The target is a DUF982 domain-containing protein from Phyllobacterium.

Target sequence: MVSSVFQSVTLENSQIGRVETVSSIDEAAAFLLGGWPKKKSPLHLEARVACYEAQSGLVSIEAARSIFIEAAIEANIYIQQENLHELRVAGSK

Starting Fv, with heavy chain (HC) and light chain (LC) each numbered sequentially: VH: QVQLQQPGSELVRPGASVKLSCKASGYRYRFYSLHWVKQRPGQGLEWIGNIQSDDGKTNYNEKFKRKATLTVDTSSNTAYMELSSLTSEDSAVYFCTVSLSMYWGQGTSVTVSS VL: DVVMTQTPLSLPVSLGDQASISCRSSQSLLDSNGKNYLHWYLQKPGQSPKLLIYKELEDFSGVPDRFSGSGSGTDFTLKISRVEAEDLGVYFCSQLLKPPFTFGGGTKLEIK

The predicted pose of the binder on its target:
């Protein structure tokens, strides 16, 4: 089911050192569990809660996405769209 | 850290209304969903409902749908709950919390007294 | 509405004892992903509730290892392996699977 789809977010998966994209609440929730740095930050828990509430219809998909991005920025794993082009040119495929 | 600031107490007369506030601070991200929870003295907790900060959408426990009205003022990062037609059954502590998570206000004690 | 039933209502202990608190739901709390939507809170006197266990067994930063949750479906248990003075208060379970979200009636953990 793709009812929780949002504009993709590009991240570095800290467990395997690869670039991944997330485009749904379910993918974001999975990434928060499996792709996050070992040292958790305060916004990591907030992002997990936001994804959970979005799955329950208690917070908007867009709000949950925004919180997920803020957590990723705090964890230094967020990749902005303009920087993604630079990574692809440098051979990060 | 997020802090949720609530007034400590409100003394009100039966039949009146009261508007409770919950101001979030220290939160880079304004609250995205804020919940209200009622606790009568010596009793358990009751979920009243939530409000989403981005579009103002609300979800209510049916028990409170005719009692509580939730609003938000995004410019001040403040959520409000108005309780109408107060009776002694409305005397309780009212908590706000973000996502039923680790951030709770300290609660507002509402006393409905003749 | 999902009814949450906690036992016991009062649990007197000595410091260092193991404590066990039961929570039952009137409906299964298991979601389609195999996760149970049950949480545990501690409320100390004069304070707001504090979340102990999010979603079933997941630890939160700052929650001591002596707390553990177990169970599935409709029967859940919170265990405290060695009770300390700061653990005293009222424990609540809650379900967050189906609105309206509901709470157990509480279990008061107190010294004998």
């Amino acid at each position: 089911m793709v009812s929780s789809v949002f504009q993709s977010v590009t991240l570095e998966n800290s467990q395997i050192g690869r670039v991944e994209t997330v485009s749904s609440i379910d993918e974001a929730a999975a990434f928060l569990l499996g792709g996050w740095p070992k040292k958790k930050s305060p916004l990591h828990l907030e992002a997990r809660v936001a994804c959970y509430e979005a799955q329950s219809g208690l917070v908007s998909i867009e709000a949950a996405r925004s919180i997920f991005i803020e957590a990723a920025i705090e964890a230094n794993i967020y990749i902005q769209q303009e920087n993604l082009h630079e990574l692809r040119v440098a051979g990060s495929k | 850290q997020v802090q949720l600031q609530q007034p400590g107490s409100e003394l009100v007369r039966p039949g009146a209304s009261v508007k409770l506030s919950c101001k979030a601070s220290g939160y880079r991200y304004r609250f995205y969903s804020l919940h209200w929870v009622k606790q009568r003295p010596g009793q358990g907790l009751e979920w009243i409902g939530n409000i989403q900060s981005d579009d103002g959408k609300t979800n209510y426990n049916e028990k409170f749908k005719r009692k509580a009205t939730l609003t938000v003022d995004t410019s001040s990062n403040t959520a409000y709950m108005e309780l109408s037609s107060l009776t002694s059954e409305d005397s309780a502590v009212y908590f706000c919390t973000v996502s039923l998570s680790m951030y709770w206000g300290q609660g507002t004690s509402v006393t409905v007294s003749s | 509405d999902v009814v949450m039933t906690q036992t016991p209502l009062s649990l007197p202990v000595s410091l260092g004892d193991q404590a066990s608190i039961s929570c039952r739901s009137s409906q299964s709390l298991l979601d389609s992903n195999g996760k149970n939507y049950l949480h545990w809170y501690l409320q100390k006197p004069g304070q707001s509730p504090k979340l102990l266990i999010y979603k079933e067994l997941e630890d939160f930063s700052g929650v001591p290892d002596r707390f553990s949750g177990s169970g599935s479906g409709t029967d859940f248990t919170l265990k405290i392996s060695r009770v300390e003075a700061e653990d005293l208060g009222v424990y609540f379970c809650s379900q967050l699977l189906k609105p309206p979200f509901t709470f157990g009636g509480g279990t008061k953990l107190e010294i004998k």

All structures and binding outcomes here are computer predictions based on how a model rates the interface, not measurements.

The first variant combines HC S99I with LC Y37Q and is predicted to be harmful. In the starting design, HC S99 in CDR-H3 rests against target V49, and LC Y37 in CDR-L1 against target Y52. The variant has no reliably modelled binding pose, so neither mutation can be blamed individually. The starting design remains the baseline.

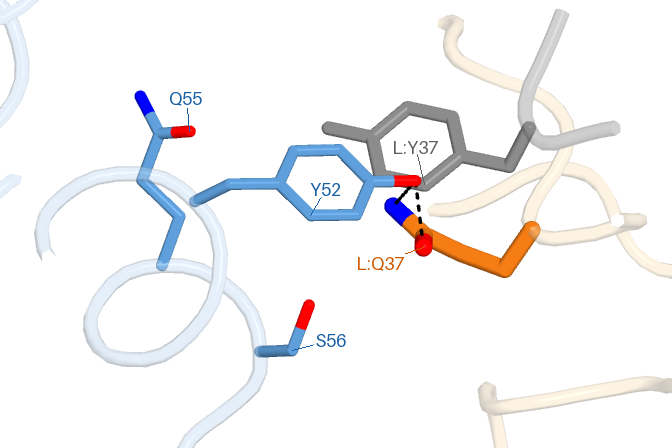
LC Y37Q near target Y52, Q55 and S56, with the old side chain in gray, the new one in orange and target residues in blue. Here and below, any dashes link polar atoms that lie close in one sampled model; the discussion ignores those that don't recur across predictions.

Pairing HC Y29F with HC S33A, both in CDR-H1, is also predicted to be harmful. HC Y29 lies against target E70, while HC S33 hydrogen bonds to the backbone of target L58 and touches V59. Each mutation removes a hydroxyl, and the model no longer places the antibody with confidence. Losing the backbone bond is a plausible cause, but the effects are not separated, and both mutations are dropped.

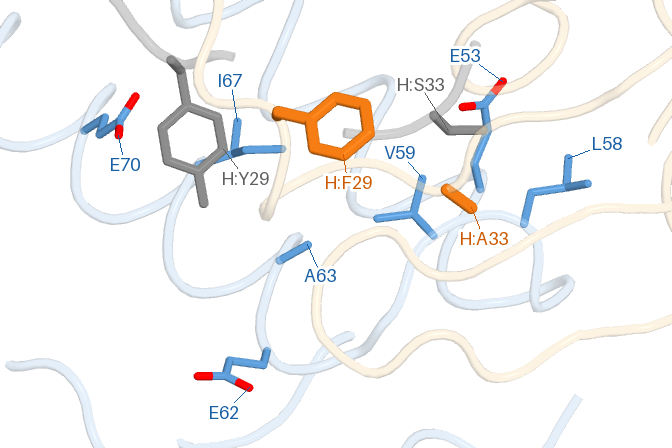
HC Y29F and HC S33A with target residues including L58, V59 and E70.

HC F31L and LC L30V together are predicted to be helpful. Neither position, in CDR-H1 and CDR-L1 respectively, touches the target consistently before or after. Elsewhere, LC H39 gains packing and a hydrogen bond with target Y52, and HC Y32 loses contact with target A50. The smaller side chains may let the loops settle differently, though which one matters is unknown. Both enter the baseline.

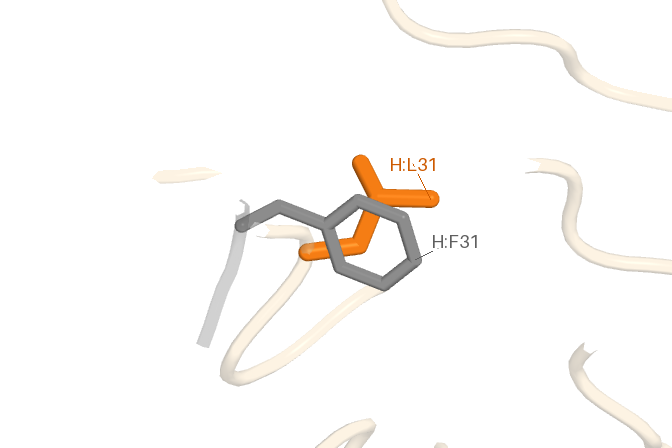
HC F31L, with no target residue near enough to show.

For HC L34V with LC Y37Q, the predicted effect is helpful. HC position 34 makes no lasting target contact as either residue. LC position 37 exchanges ring packing on target Y52 for a hydrogen bond from the glutamine amide to target S56, while LC H39 loses its bond to Y52. Glutamine is evidently acceptable in this setting, but the gain belongs to the pair, and both are kept.

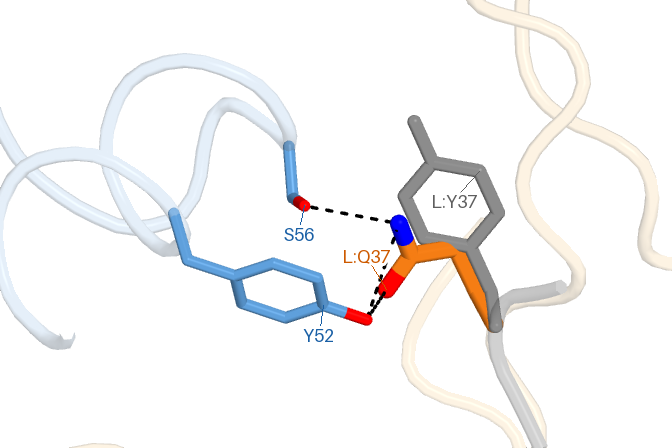
LC Y37Q with target Y52 and S56, the old binder overlaid on the new pose.

HC M102F is predicted to be very harmful. The CDR-H3 methionine sits against L45 and V49 on a target helix, and with phenylalanine no dependable pose emerges. Both side chains are hydrophobic, so the likely problem is shape: a flexible chain can fit where a rigid ring cannot. Methionine stays.

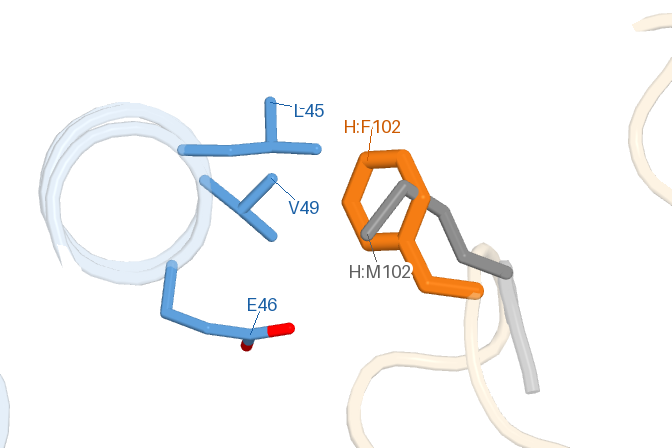
HC M102F overlaid on the earlier pose, beside target L45, E46 and V49.

On its own, HC S99I is predicted to be strongly harmful. In the current baseline, the serine hydrogen bonds to target E46. Isoleucine cannot make that bond and adds branched bulk, and the model finds no convincing placement. This mutation could account for the first variant's result as well, and it is rejected.

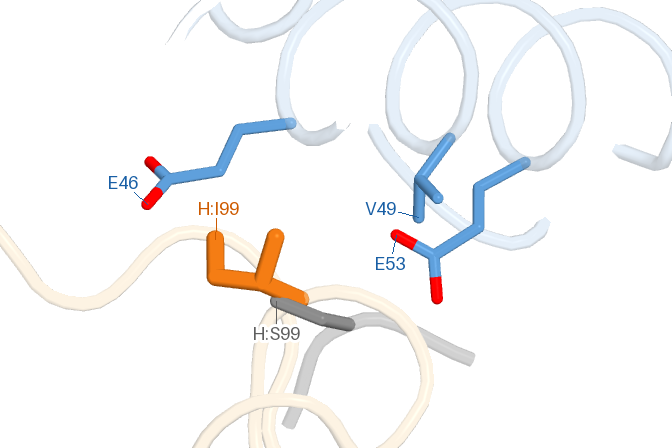
HC S99I with target E46, V49 and E53.

The next variant, HC Y27N, is predicted to be harmful. The CDR-H1 tyrosine packs against target P42 and E74, whereas the shorter asparagine holds no stable contact. HC R30 gains a salt bridge to target E70, but HC Y32 leaves target V59 and HC S99 loses its bond to E46. The ring's reach appears to help anchor this loop, and tyrosine is retained.

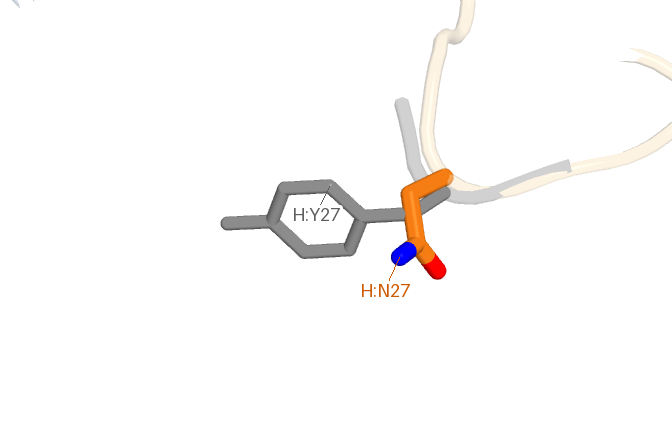
HC Y27N with the old binder overlaid on the new pose and no target residue within drawing range.

With HC S99E, the predicted effect is severely harmful. Glutamate contacts target V49, A50 and E53, but replaces the hydrogen bond to E46 with a like charge close by. The pose moves: HC S33 and H35 gain bonds to target E53, while HC L100 loses its packing on target Y52 and E53. Charge repulsion probably contributes, and taken with the isoleucine result, this suggests the site needs a small side chain. The baseline is unchanged.

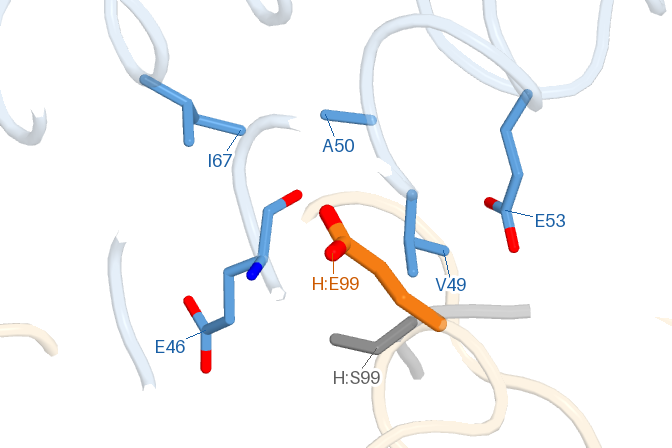
HC S99E among target E46, V49, A50, E53 and I67.

HC R28L is predicted to be harmful. This CDR-H1 arginine lies along target L43 and forms a salt bridge with E70. Leucine touches both but cannot pair with the charge. The antibody shifts, bringing HC L31 onto target S66 and I67, while the HC S99 bond to E46 and the HC L100 contact with Y52 are among those lost. Hydrophobic contact alone seems a poor substitute, so arginine stays.

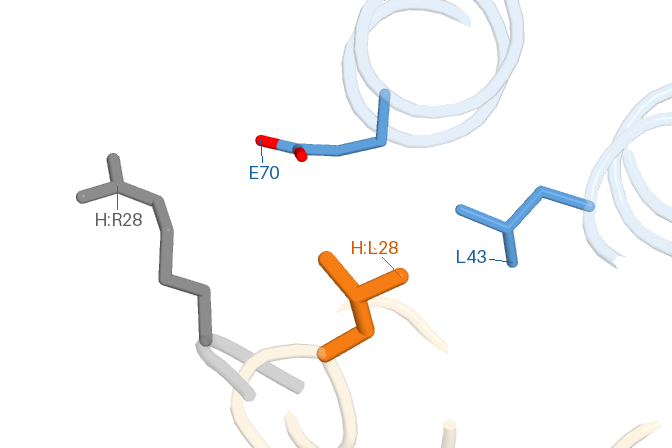
HC R28L with target L43 and E70, the old binder overlaid on the new pose.

In CDR-L1, LC N33Y is predicted to be helpful. Asparagine only grazes target Q55, whereas tyrosine packs against both Q55 and D26 and hydrogen bonds to D26. The longer side chain probably works by bridging a gap and delivering a hydroxyl to the carboxylate. It joins the baseline.

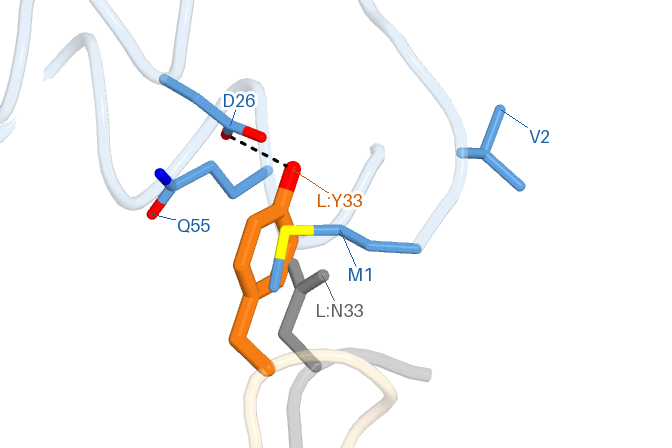
LC N33Y with target M1, V2, D26 and Q55.

LC K35D, in the same loop, is predicted to be harmful. Lysine makes only glancing contact with target Y52 and Q55, and aspartate forms a new salt bridge with target R48. However, HC L100 loses its backbone hydrogen bond to target E53. That trade may be unfavorable, though the contacts do not fully explain the result. Lysine is kept.

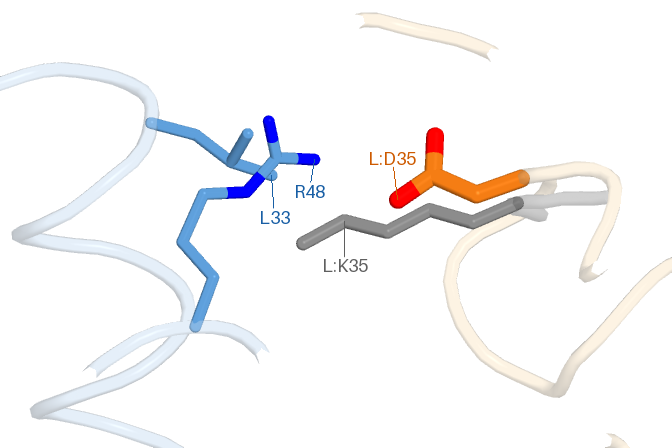
LC K35D with target L33 and R48, the old binder overlaid on the new pose.

HC Y32R is predicted to be helpful. The CDR-H1 tyrosine hydrogen bonds to target E53 and packs on E53, V59 and I67. Arginine instead forms salt bridges with both E46 and E53 and rests on A50, which lies between them along the helix. HC S33 gains packing on target L58. Matching two acidic residues apparently outweighs the loss of the ring contacts and of two hydrogen bonds, from HC Q52 to the target S60 backbone and from the HC L100 backbone to E53. Arginine is carried forward.

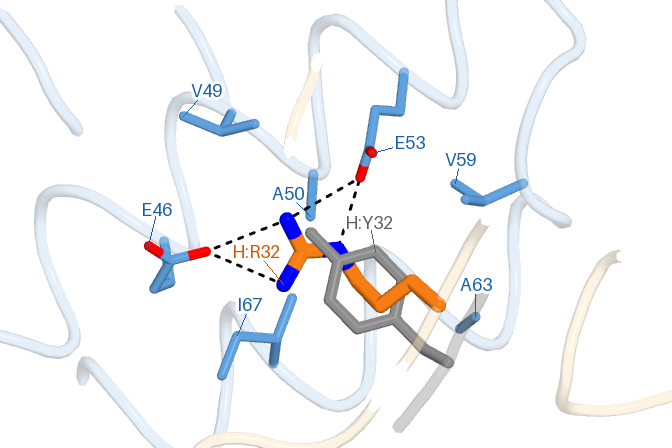
HC Y32R with target residues including E46, A50, E53, V59 and I67.

Repeated on this baseline, HC S99I is again predicted to be very harmful. The serine's bond to target E46 is removed and the pose becomes uncertain, so the new arginine contact with E46 does not make serine dispensable. The mutation is discarded.

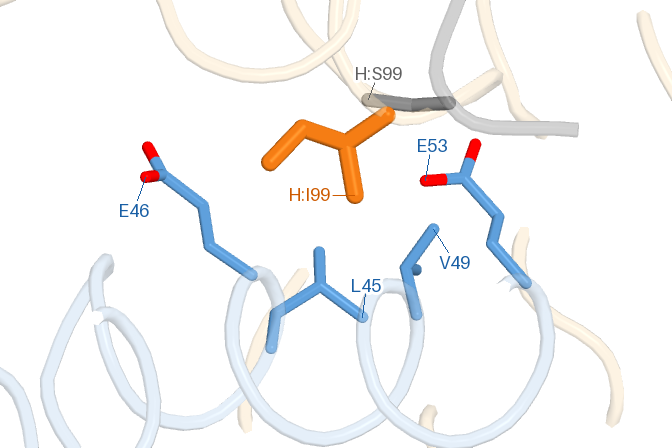
HC S99I with target L45, E46, V49 and E53.

Combining HC G56D with HC S99I is predicted to be strongly harmful too. HC G56 in CDR-H2 has no persistent target contact, HC S99 bonds to target E46, and the double mutant yields no trustworthy pose. Since S99I alone does as much, this says little about G56D. Neither is adopted.

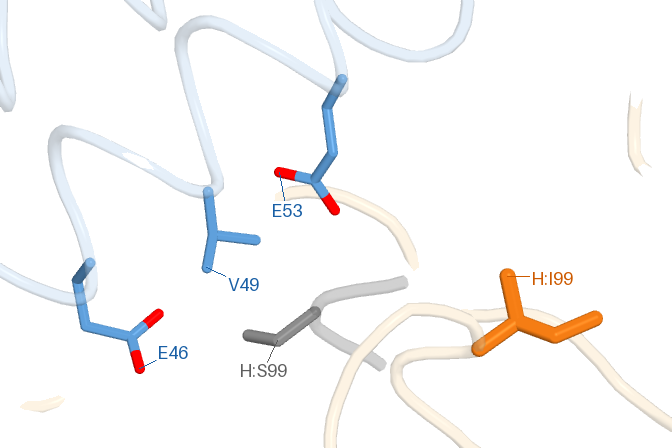
HC S99I overlaid on the earlier pose, with target E46, V49 and E53.

LC L57I, in CDR-L2, is predicted to be helpful. Leucine and isoleucine both pack against target V49, and the gains appear in the other chain: HC Y27 contacts target E74, and HC R28 adds packing on E70 and a salt bridge to E74. The different branching may subtly reseat the antibody, but the local contacts do not show how. The mutation is kept.

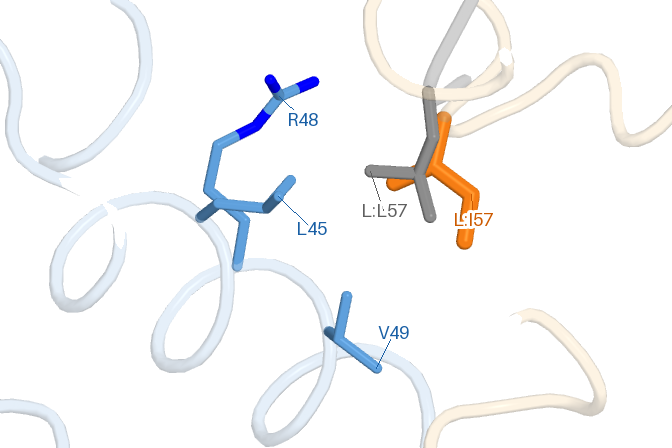
LC L57I with target L45, R48 and V49.

This last variant is the best overall, with a confidently modelled interface and far better predicted binding than the start. It carries HC F31L, Y32R and L34V, plus LC L30V, N33Y, Y37Q and L57I.

Final sequence: VH: QVQLQQPGSELVRPGASVKLSCKASGYRYRLRSVHWVKQRPGQGLEWIGNIQSDDGKTNYNEKFKRKATLTVDTSSNTAYMELSSLTSEDSAVYFCTVSLSMYWGQGTSVTVSS VL: DVVMTQTPLSLPVSLGDQASISCRSSQSLVDSYGKNQLHWYLQKPGQSPKLLIYKEIEDFSGVPDRFSGSGSGTDFTLKISRVEAEDLGVYFCSQLLKPPFTFGGGTKLEIK

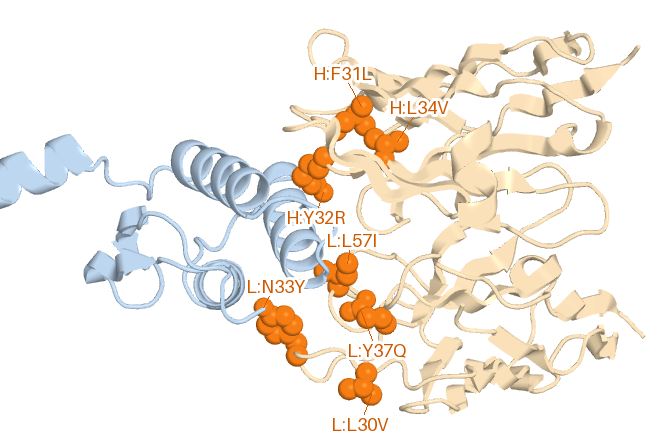
The final complex, with the target in pale blue, the binder in pale orange and side chains that differ from the start as orange spheres.

The predictions favor a binder that meets the target's acidic residues with positive charges and hydroxyls. Arginine at HC 32 pairs with E46 and E53, and arginine at HC 28 with E70 and E74. A small serine at HC 99 bonds to E46, while tyrosines at HC 27 and LC 33 reach E74 and D26.

The hydrophobic surface at target L45, V49 and Y52 is covered mainly by aliphatic side chains at HC L100, HC M102 and LC I57, with rings at LC Y54 and F60. LC Q37 also bonds to Y52 in the final model. On the adjoining target loop, HC S33 bonds to the L58 backbone and HC D54 to S60.

The predictions disfavor bulk or negative charge at HC 99 and phenylalanine at HC 102 most strongly. They also argue against shortening HC Y27, removing the charge of HC R28, stripping the hydroxyls from HC Y29 and S33 together, and placing aspartate at LC 35, despite the salt bridge it makes.